# Nanobody design against a Planosporangium anti-sigma factor antagonist

Target, an anti-sigma factor antagonist from Planosporangium (possibly one domain of it): MTMQRIQLFVPEFVPEPLAIDTASDLAGTIRVRVSGEVDLATIDPLVEALAAAVAQRPDLVEVDLADVPFMDSTGVNALVRAHHAAARAGCRLRVVRPHRLVYQVLRTCGLLATLGL

Starting nanobody binder, numbered sequentially along the chain: QVQLQESGGGLVQPGGSLRLSCAASGSVSNILAMGWYRQAPGKQREQVATISRYGTIYYADSVKGRFTISRDNAKNTVYLQMNSLKPEDTAVYYCNARVRVGRWSVEDSWGQGTQVTVSS

Computed backbone of the complex, before any changes:
């Protein structure tokens, strides 16, 4: 995480960070809603949010990707790691509402059943 | 290493209230979530309520609407306000912290437990 920026003569270019919204619902589910592109430059907030959600040991962690237009292998790896962390903690993790391209990446990786799609 | 100090248990009549406190010390910046579990004699320890470092709150169904968890970040302390207590709430209540020890690895830290007894 870069904190300090700043050189006034050369602006620091930083990709738009992911927006993460985490809430619990009536059924004991923690929903992690992700907005933005997921790649190596933006992955840390997603890892933090998923680790914190799993740490609460709900019955289900639901990762909502409705506003994620792009996800590369870094993001796929984070979802797989989060799935395994959830299983070790005694909870389930599933993905909901992936865009067509993200769904296809997950399908090509053989992860639809693993992630509840 | 995280240490947890609990307080606030006791004996109360049905319908009464108690407030539990749990203060964390040590490596508190590694805490991802804190909360309360309880264990009645002969039963498994069960989750009661948790609050994440980001403020997300989870309650077990059996306590929703009666118990409220809250946090004072300045004191690294979580509270459990228990209202409308029932005999079924009788248990040893344990404070828990989920402490990050790796990117995807957490360890539990537990308090010593405080007895809550709801009886006439």

All structures and binding outcomes here came from computation, and none was measured.

Trial 1. The first mutation was V28T, in CDR1 of the binder, where V28 had no steady contact with the target. The variant's predicted affinity was lower than that of the incumbent, which at this point was the starting design. It could not be placed on the target with confidence. Threonine is close to valine in shape but more polar, so the conformation of the loop may have shifted, although the contacts did not explain the result. V28 was kept.

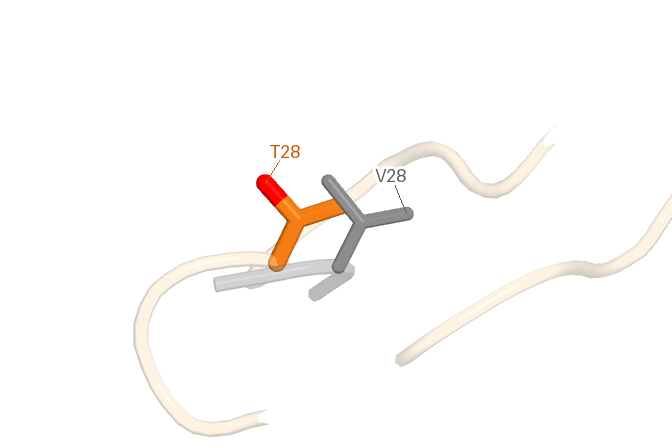
V28T, with no target residue near enough to draw; close-ups show the old side chain in gray, the new one in orange and target residues in blue. Each close-up shows one of several predicted models, with close polar atoms joined by dashes; the description keeps to bonds found in a majority of the models.

Trial 2. T56Y altered CDR2. Binder T56 lay against target T22 and A23, hydrogen-bonded to the backbone of T22, and used its own backbone to bond to target Q56. The entry for T56Y was a large regression in predicted binding. No reliable pose emerged. A short threonine can sit close to a target strand and reach its backbone, whereas tyrosine holds its hydroxyl at the far end of a ring that probably had no room here. The incumbent stood.

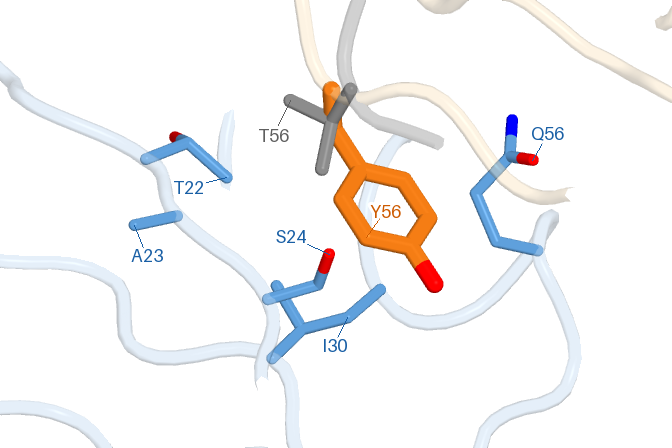
T56Y beside target T22, A23, S24, I30 and Q56.

Trial 3. Y54N replaced the CDR2 tyrosine that rested on A52, in a target helix. Incorporating Y54N was predicted to reduce affinity sharply. The model no longer settled on a binding position. An exposed alanine offers a small nonpolar patch that a ring can cover, and the shorter, polar asparagine was presumably a poor cover for it. The mutation was dropped.

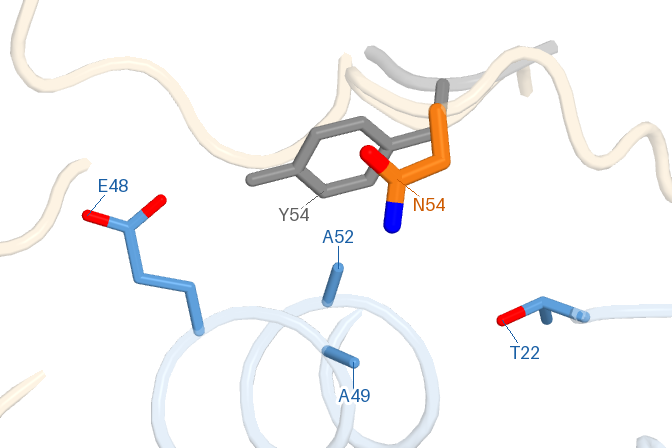
Y54N with target T22, E48, A49 and A52.

Trial 4. S52T added a methyl group to the CDR2 serine that packed against target Q56. Scored against the incumbent, the variant's computed binding was judged far worse. Its placement was uncertain, so no new contacts could be read. Threonine keeps the hydroxyl but branches right next to the backbone, and the size of the penalty suggested a tight space beside target Q56. S52 stayed.

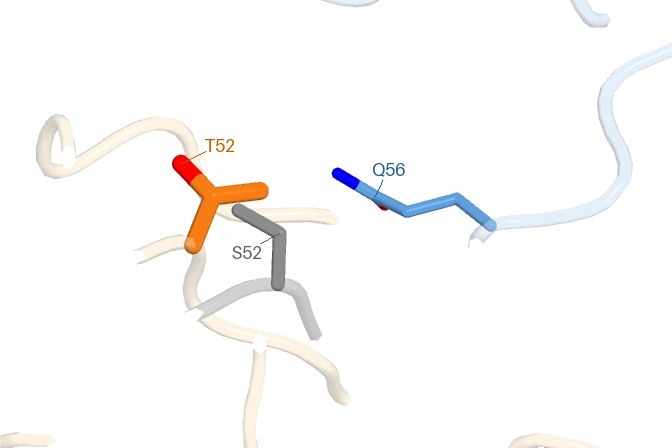
S52T next to target Q56.

Trial 5. W104A removed the indole ring from a CDR3 tryptophan. W104 lay between target helices, touching V47, L50 and A51 on one side and A78, R81 and A82 on the other, while its backbone hydrogen-bonded to target R88. The variant's modelled affinity was far below the incumbent's. No dependable complex was obtained. Alanine could in principle keep the backbone bond, but it would leave this largely nonpolar groove empty, which pointed to the ring as an anchor. W104 was retained.

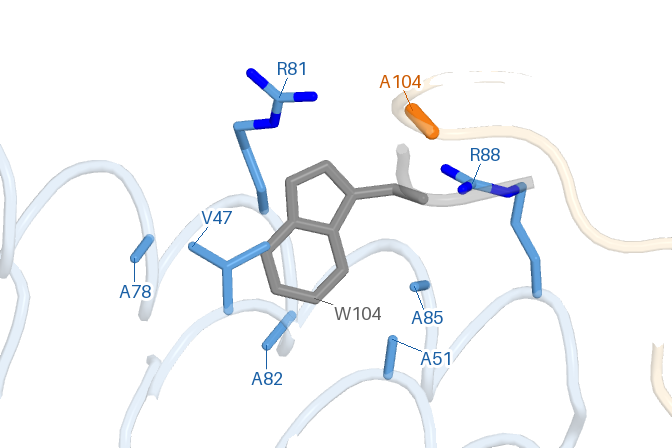
W104A among target V47, A51, A78, R81, A82, A85 and R88.

Trial 6. Y54F took only the hydroxyl off the CDR2 ring that sat on target A52. This entry was a large improvement on the incumbent in predicted binding. F54 still covered A52 and now also packed against target E48. Taken with Y54N, this suggested that the site preferred a wholly nonpolar ring. The tyrosine hydroxyl had shown no hydrogen bond to the target, and its removal may have let the ring settle closer to the helix. The Y54F design became the incumbent.

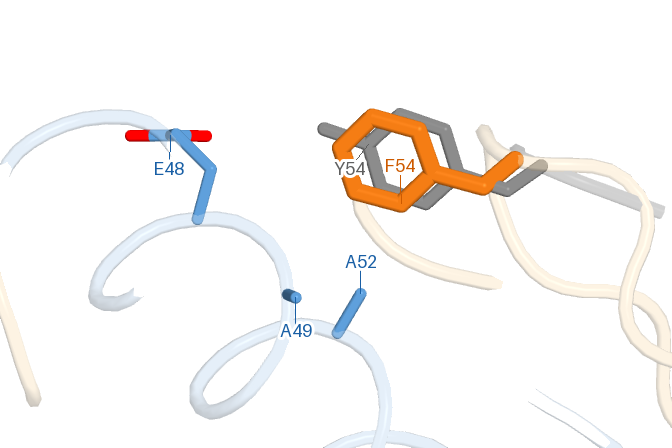
Y54F against target E48, A49 and A52.

Trial 7. R103Y changed the CDR3 arginine that formed a salt bridge with target D44 and lay along target V47. Incorporating it was expected to cut affinity substantially. The variant had no trustworthy pose. The mutation both removed a charge and put a rigid ring in place of a flexible chain, and this trial alone could not tell which mattered. The incumbent was unchanged.

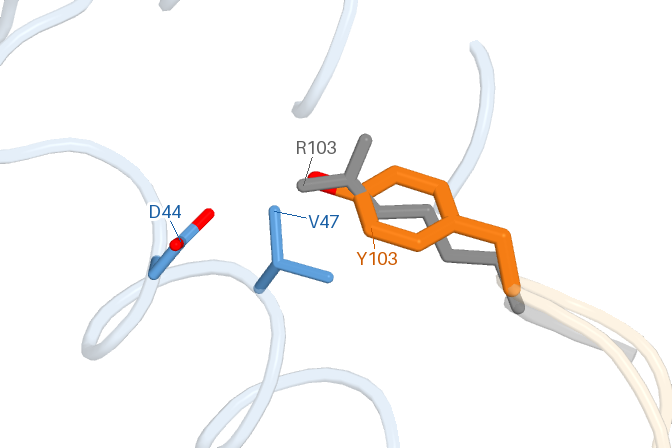
R103Y with target D44 and V47.

Trial 8. A33G/I57T combined a CDR1 and a CDR2 mutation. Binder A33 packed on target A55, and the backbone of binder I57 hydrogen-bonded to target S24. When the pair was scored against the incumbent, its predicted binding was judged much worse. The binder's position became uncertain. Glycine would remove the methyl group touching A55 and loosen the backbone, while threonine might disturb the local packing that positioned residue 57. Neither was tested alone, so the loss could not be assigned, and both were discarded.

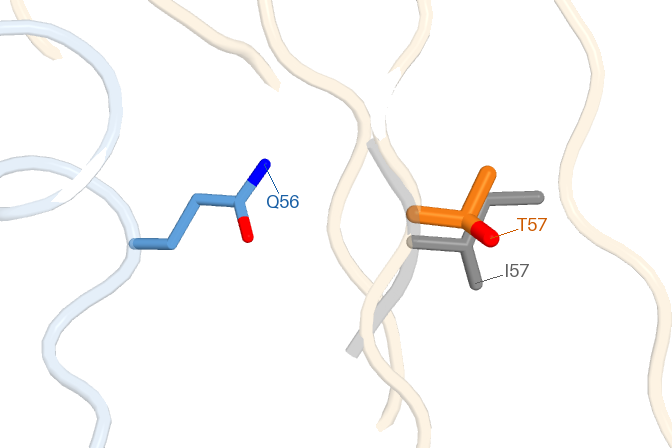
I57T, one mutation of the pair, near target Q56.

Trial 9. F54Y/W104Y put tyrosine at two aromatic positions of the binder. F54 packed on target E48 and A52. W104 filled the groove lined by target V47, L50, A78, R81, A82 and A85, with its backbone bonded to R88. Predicted affinity was much lower than the incumbent's, and no convincing pose was found. F54Y undid the gain of trial 6 and could account for some or all of the drop. The smaller, more polar ring at 104 may also have filled the groove less well, but its share was not isolated. Neither mutation was kept.

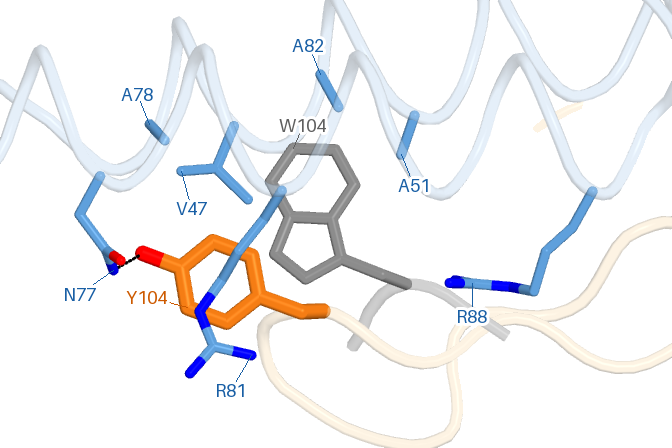
W104Y, one mutation of the pair, among target V47, A51, N77, A78, R81, A82 and R88.

Trial 10. R98S shortened a CDR3 residue. Binder R98 hydrogen-bonded to the backbone of target A55 and packed on A55 and R57, which put its positive charge near that of target R57. The entry for R98S was an improvement in computed binding. S98 kept both the hydrogen bond and the packing with A55, and no longer touched R57. Serine apparently did the useful part of the arginine's job without its bulk or its electrostatic repulsion. R98S joined Y54F in the incumbent.

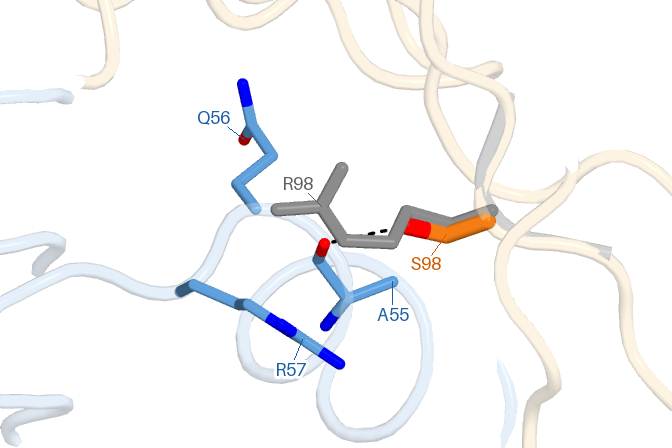
R98S with target A55, Q56 and R57.

Trial 11. Y58L/V106L introduced leucine into both CDR2 and CDR3. In the incumbent, binder Y58 packed on target G28, and binder V106 only grazed target A55. Incorporating the pair was predicted to boost affinity. L58 touched target G28 and P58, while L106 reached target V54 and A55. Elsewhere, binder L32 gained contact with target A52, binder A33 met target Q56, and framework Q47 hydrogen-bonded to the backbone of target R57. The leucines seemed to fit these nonpolar patches better and let the whole binder sit more snugly, though neither could be credited alone. Both were carried forward.

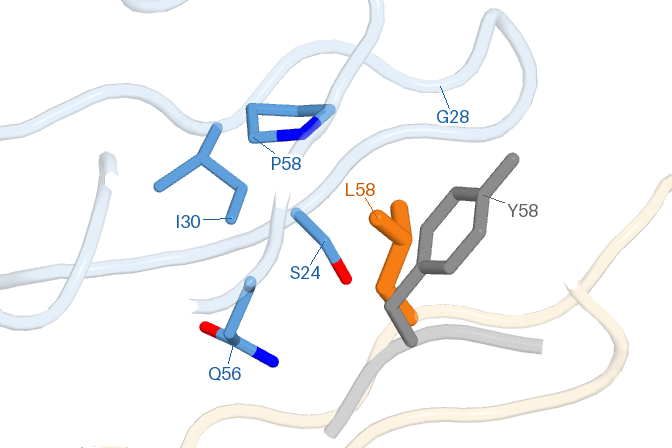
Y58L, one mutation of the pair, with target S24, G28, I30, Q56 and P58.

Trial 12. L106Y enlarged the CDR3 leucine that packed on target V54 and A55. Against the incumbent, its modelled binding was judged far worse. Y106 kept that packing and even added a hydrogen bond to target R57. However, binder L32 lost target A52, binder A33 lost target Q56, and binder Q47 lost its bond to the R57 backbone. These were the very contacts gained elsewhere in trial 11, suggesting that the larger ring propped the binder away from the helix at a cost the new bond could not repay. L106 remained.

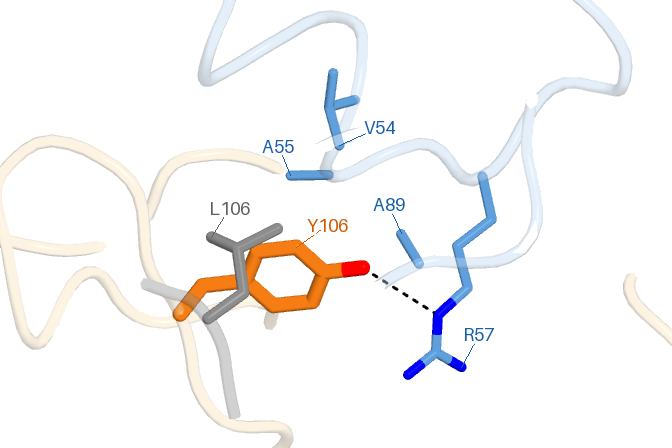
L106Y beside target V54, A55, R57 and A89.

Trial 13. R103L returned to the CDR3 arginine that paired with target D44 and packed on target V47. The variant's predicted affinity was about the same as the incumbent's. L103 gave up the salt bridge but held on to V47, and neighbouring binder W104 picked up contact with target A51. The charge therefore looked dispensable, or at least replaceable by nonpolar packing. By inference, the trouble with tyrosine in trial 7 lay more in its size or shape than in the missing salt bridge. With no gain, R103 stayed.

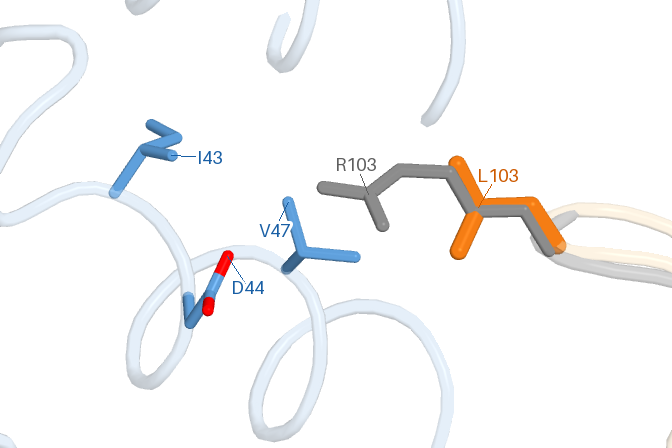
R103L with target I43, D44 and V47.

Trial 14. S98I/W104P changed two CDR3 residues, the serine that bonded to and packed on target A55 and the tryptophan in the groove between helices. This entry was a severe regression in predicted binding. The binder adopted a different pose, with I98 on target P69, H99 and L101, and P104 on target A66 and D67. Isoleucine has no hydroxyl to offer the A55 backbone, and proline both lacks the indole and constrains the loop. Loss of the tryptophan fitted trial 5 as an explanation, but the two mutations were not separated. Both were rejected.

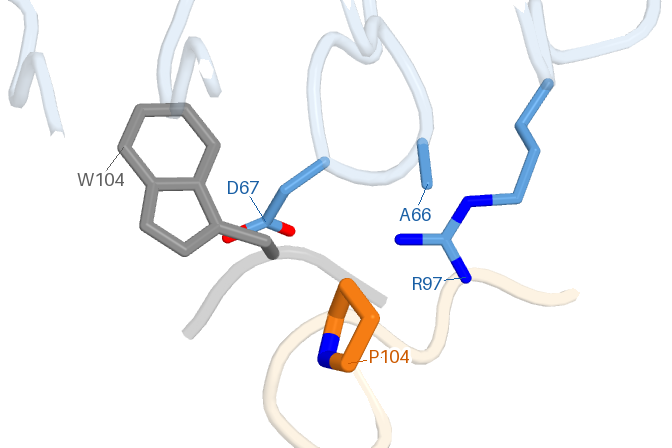
W104P, with the old binder laid onto the new pose, near target A66, D67 and R97.

Trial 15. L58N made a CDR2 position polar where leucine had packed on target G28 and P58. Incorporating it was predicted to leave affinity essentially unaltered. N58 instead packed on and hydrogen-bonded to target S24. Meanwhile, the backbone hydrogen bonds from binder T50 to target Q56 and from binder I57 to target S24 disappeared. The gains and losses appeared to cancel, so a side chain of roughly leucine's size could be polar here. The incumbent kept L58.

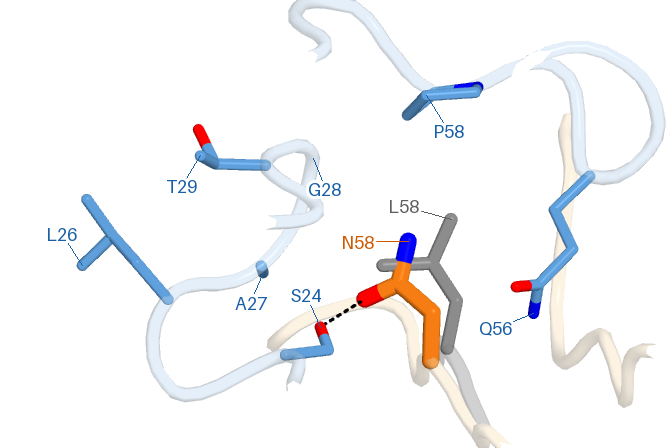
L58N among target S24, L26, A27, G28, T29, Q56 and P58.

Trial 16. S98W placed a large ring at the CDR3 serine that touched target A55 and bonded to its backbone. Its computed binding was judged much worse than the incumbent's. W98 preserved both interactions and added packing on target R57, but binder L32 lost target A55, binder W104 lost target A85, and binder L106 lost target V54. Since tryptophan is uncharged, crowding was the likely cause, and relief of crowding may also have helped when serine replaced arginine. S98 was kept.

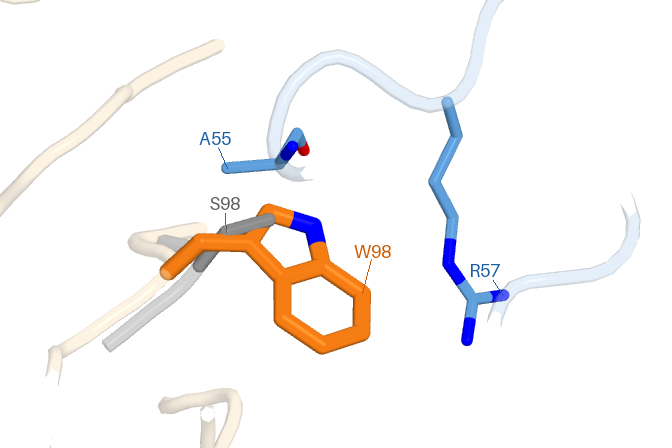
S98W with target A55 and R57.

Trial 17. L58F put an aromatic ring back at the CDR2 position that packed on target G28 and P58. The variant's expected affinity was lower than the incumbent's. F58 touched the same target residues, but framework Q47 lost its hydrogen bond to the backbone of target R57. As asparagine had been tolerated, size seemed to matter more than hydrophobicity, with the ring perhaps holding the nearby framework off the target. The mutation was not adopted.

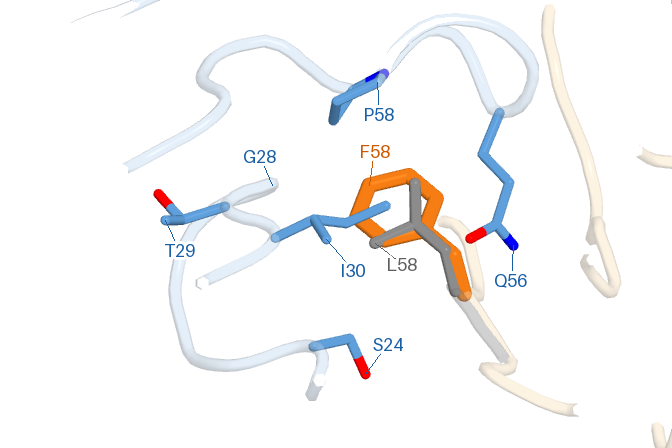
L58F among target S24, G28, T29, I30, Q56 and P58.

The best design was the incumbent from trial 11, carrying Y54F/Y58L/R98S/V106L. It had a confidently modelled interface and far better predicted binding than the starting nanobody.

Final sequence: QVQLQESGGGLVQPGGSLRLSCAASGSVSNILAMGWYRQAPGKQREQVATISRFGTILYADSVKGRFTISRDNAKNTVYLQMNSLKPEDTAVYYCNASVRVGRWSLEDSWGQGTQVTVSS

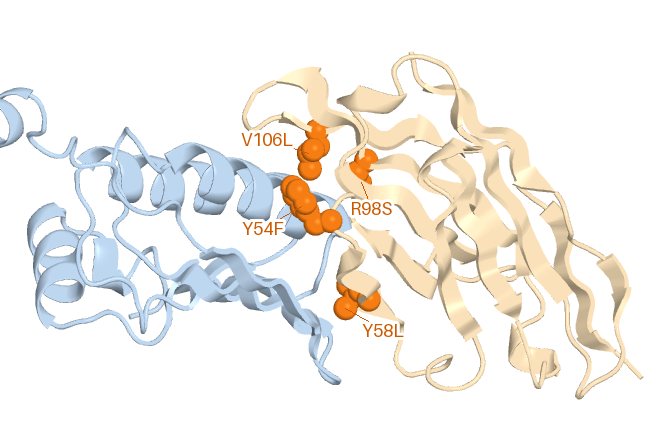
The whole final complex, with the target in pale blue, the binder in pale orange and the side chains that differ from the start as orange spheres.

For this target, the predictions favored a close, largely nonpolar fit along the helix running from D44 to Q56, anchored by binder W104 in the groove between target V47 and L50 and target A78 to A85. They favored a ring without a hydroxyl at binder 54, over target E48 and A52, and a small hydrogen-bonding residue at binder 98, against target A55. Leucine suited binder 106, on target V54 and A55, while either leucine or asparagine served at binder 58. Binder S52 and T56, beside target Q56 and the T22 strand, were best left small.

Binder R100 and D108 formed modelled salt bridges with target E48 and R57, but their value was never tested, and the bridge from binder R103 to target D44 could be traded for leucine packing. The predictions argued against removing W104, against a positive charge beside target R57, and against aromatic rings at binder 56, 58, 98, 103 and 106. An added contact was not favored when it came at the expense of the fit elsewhere.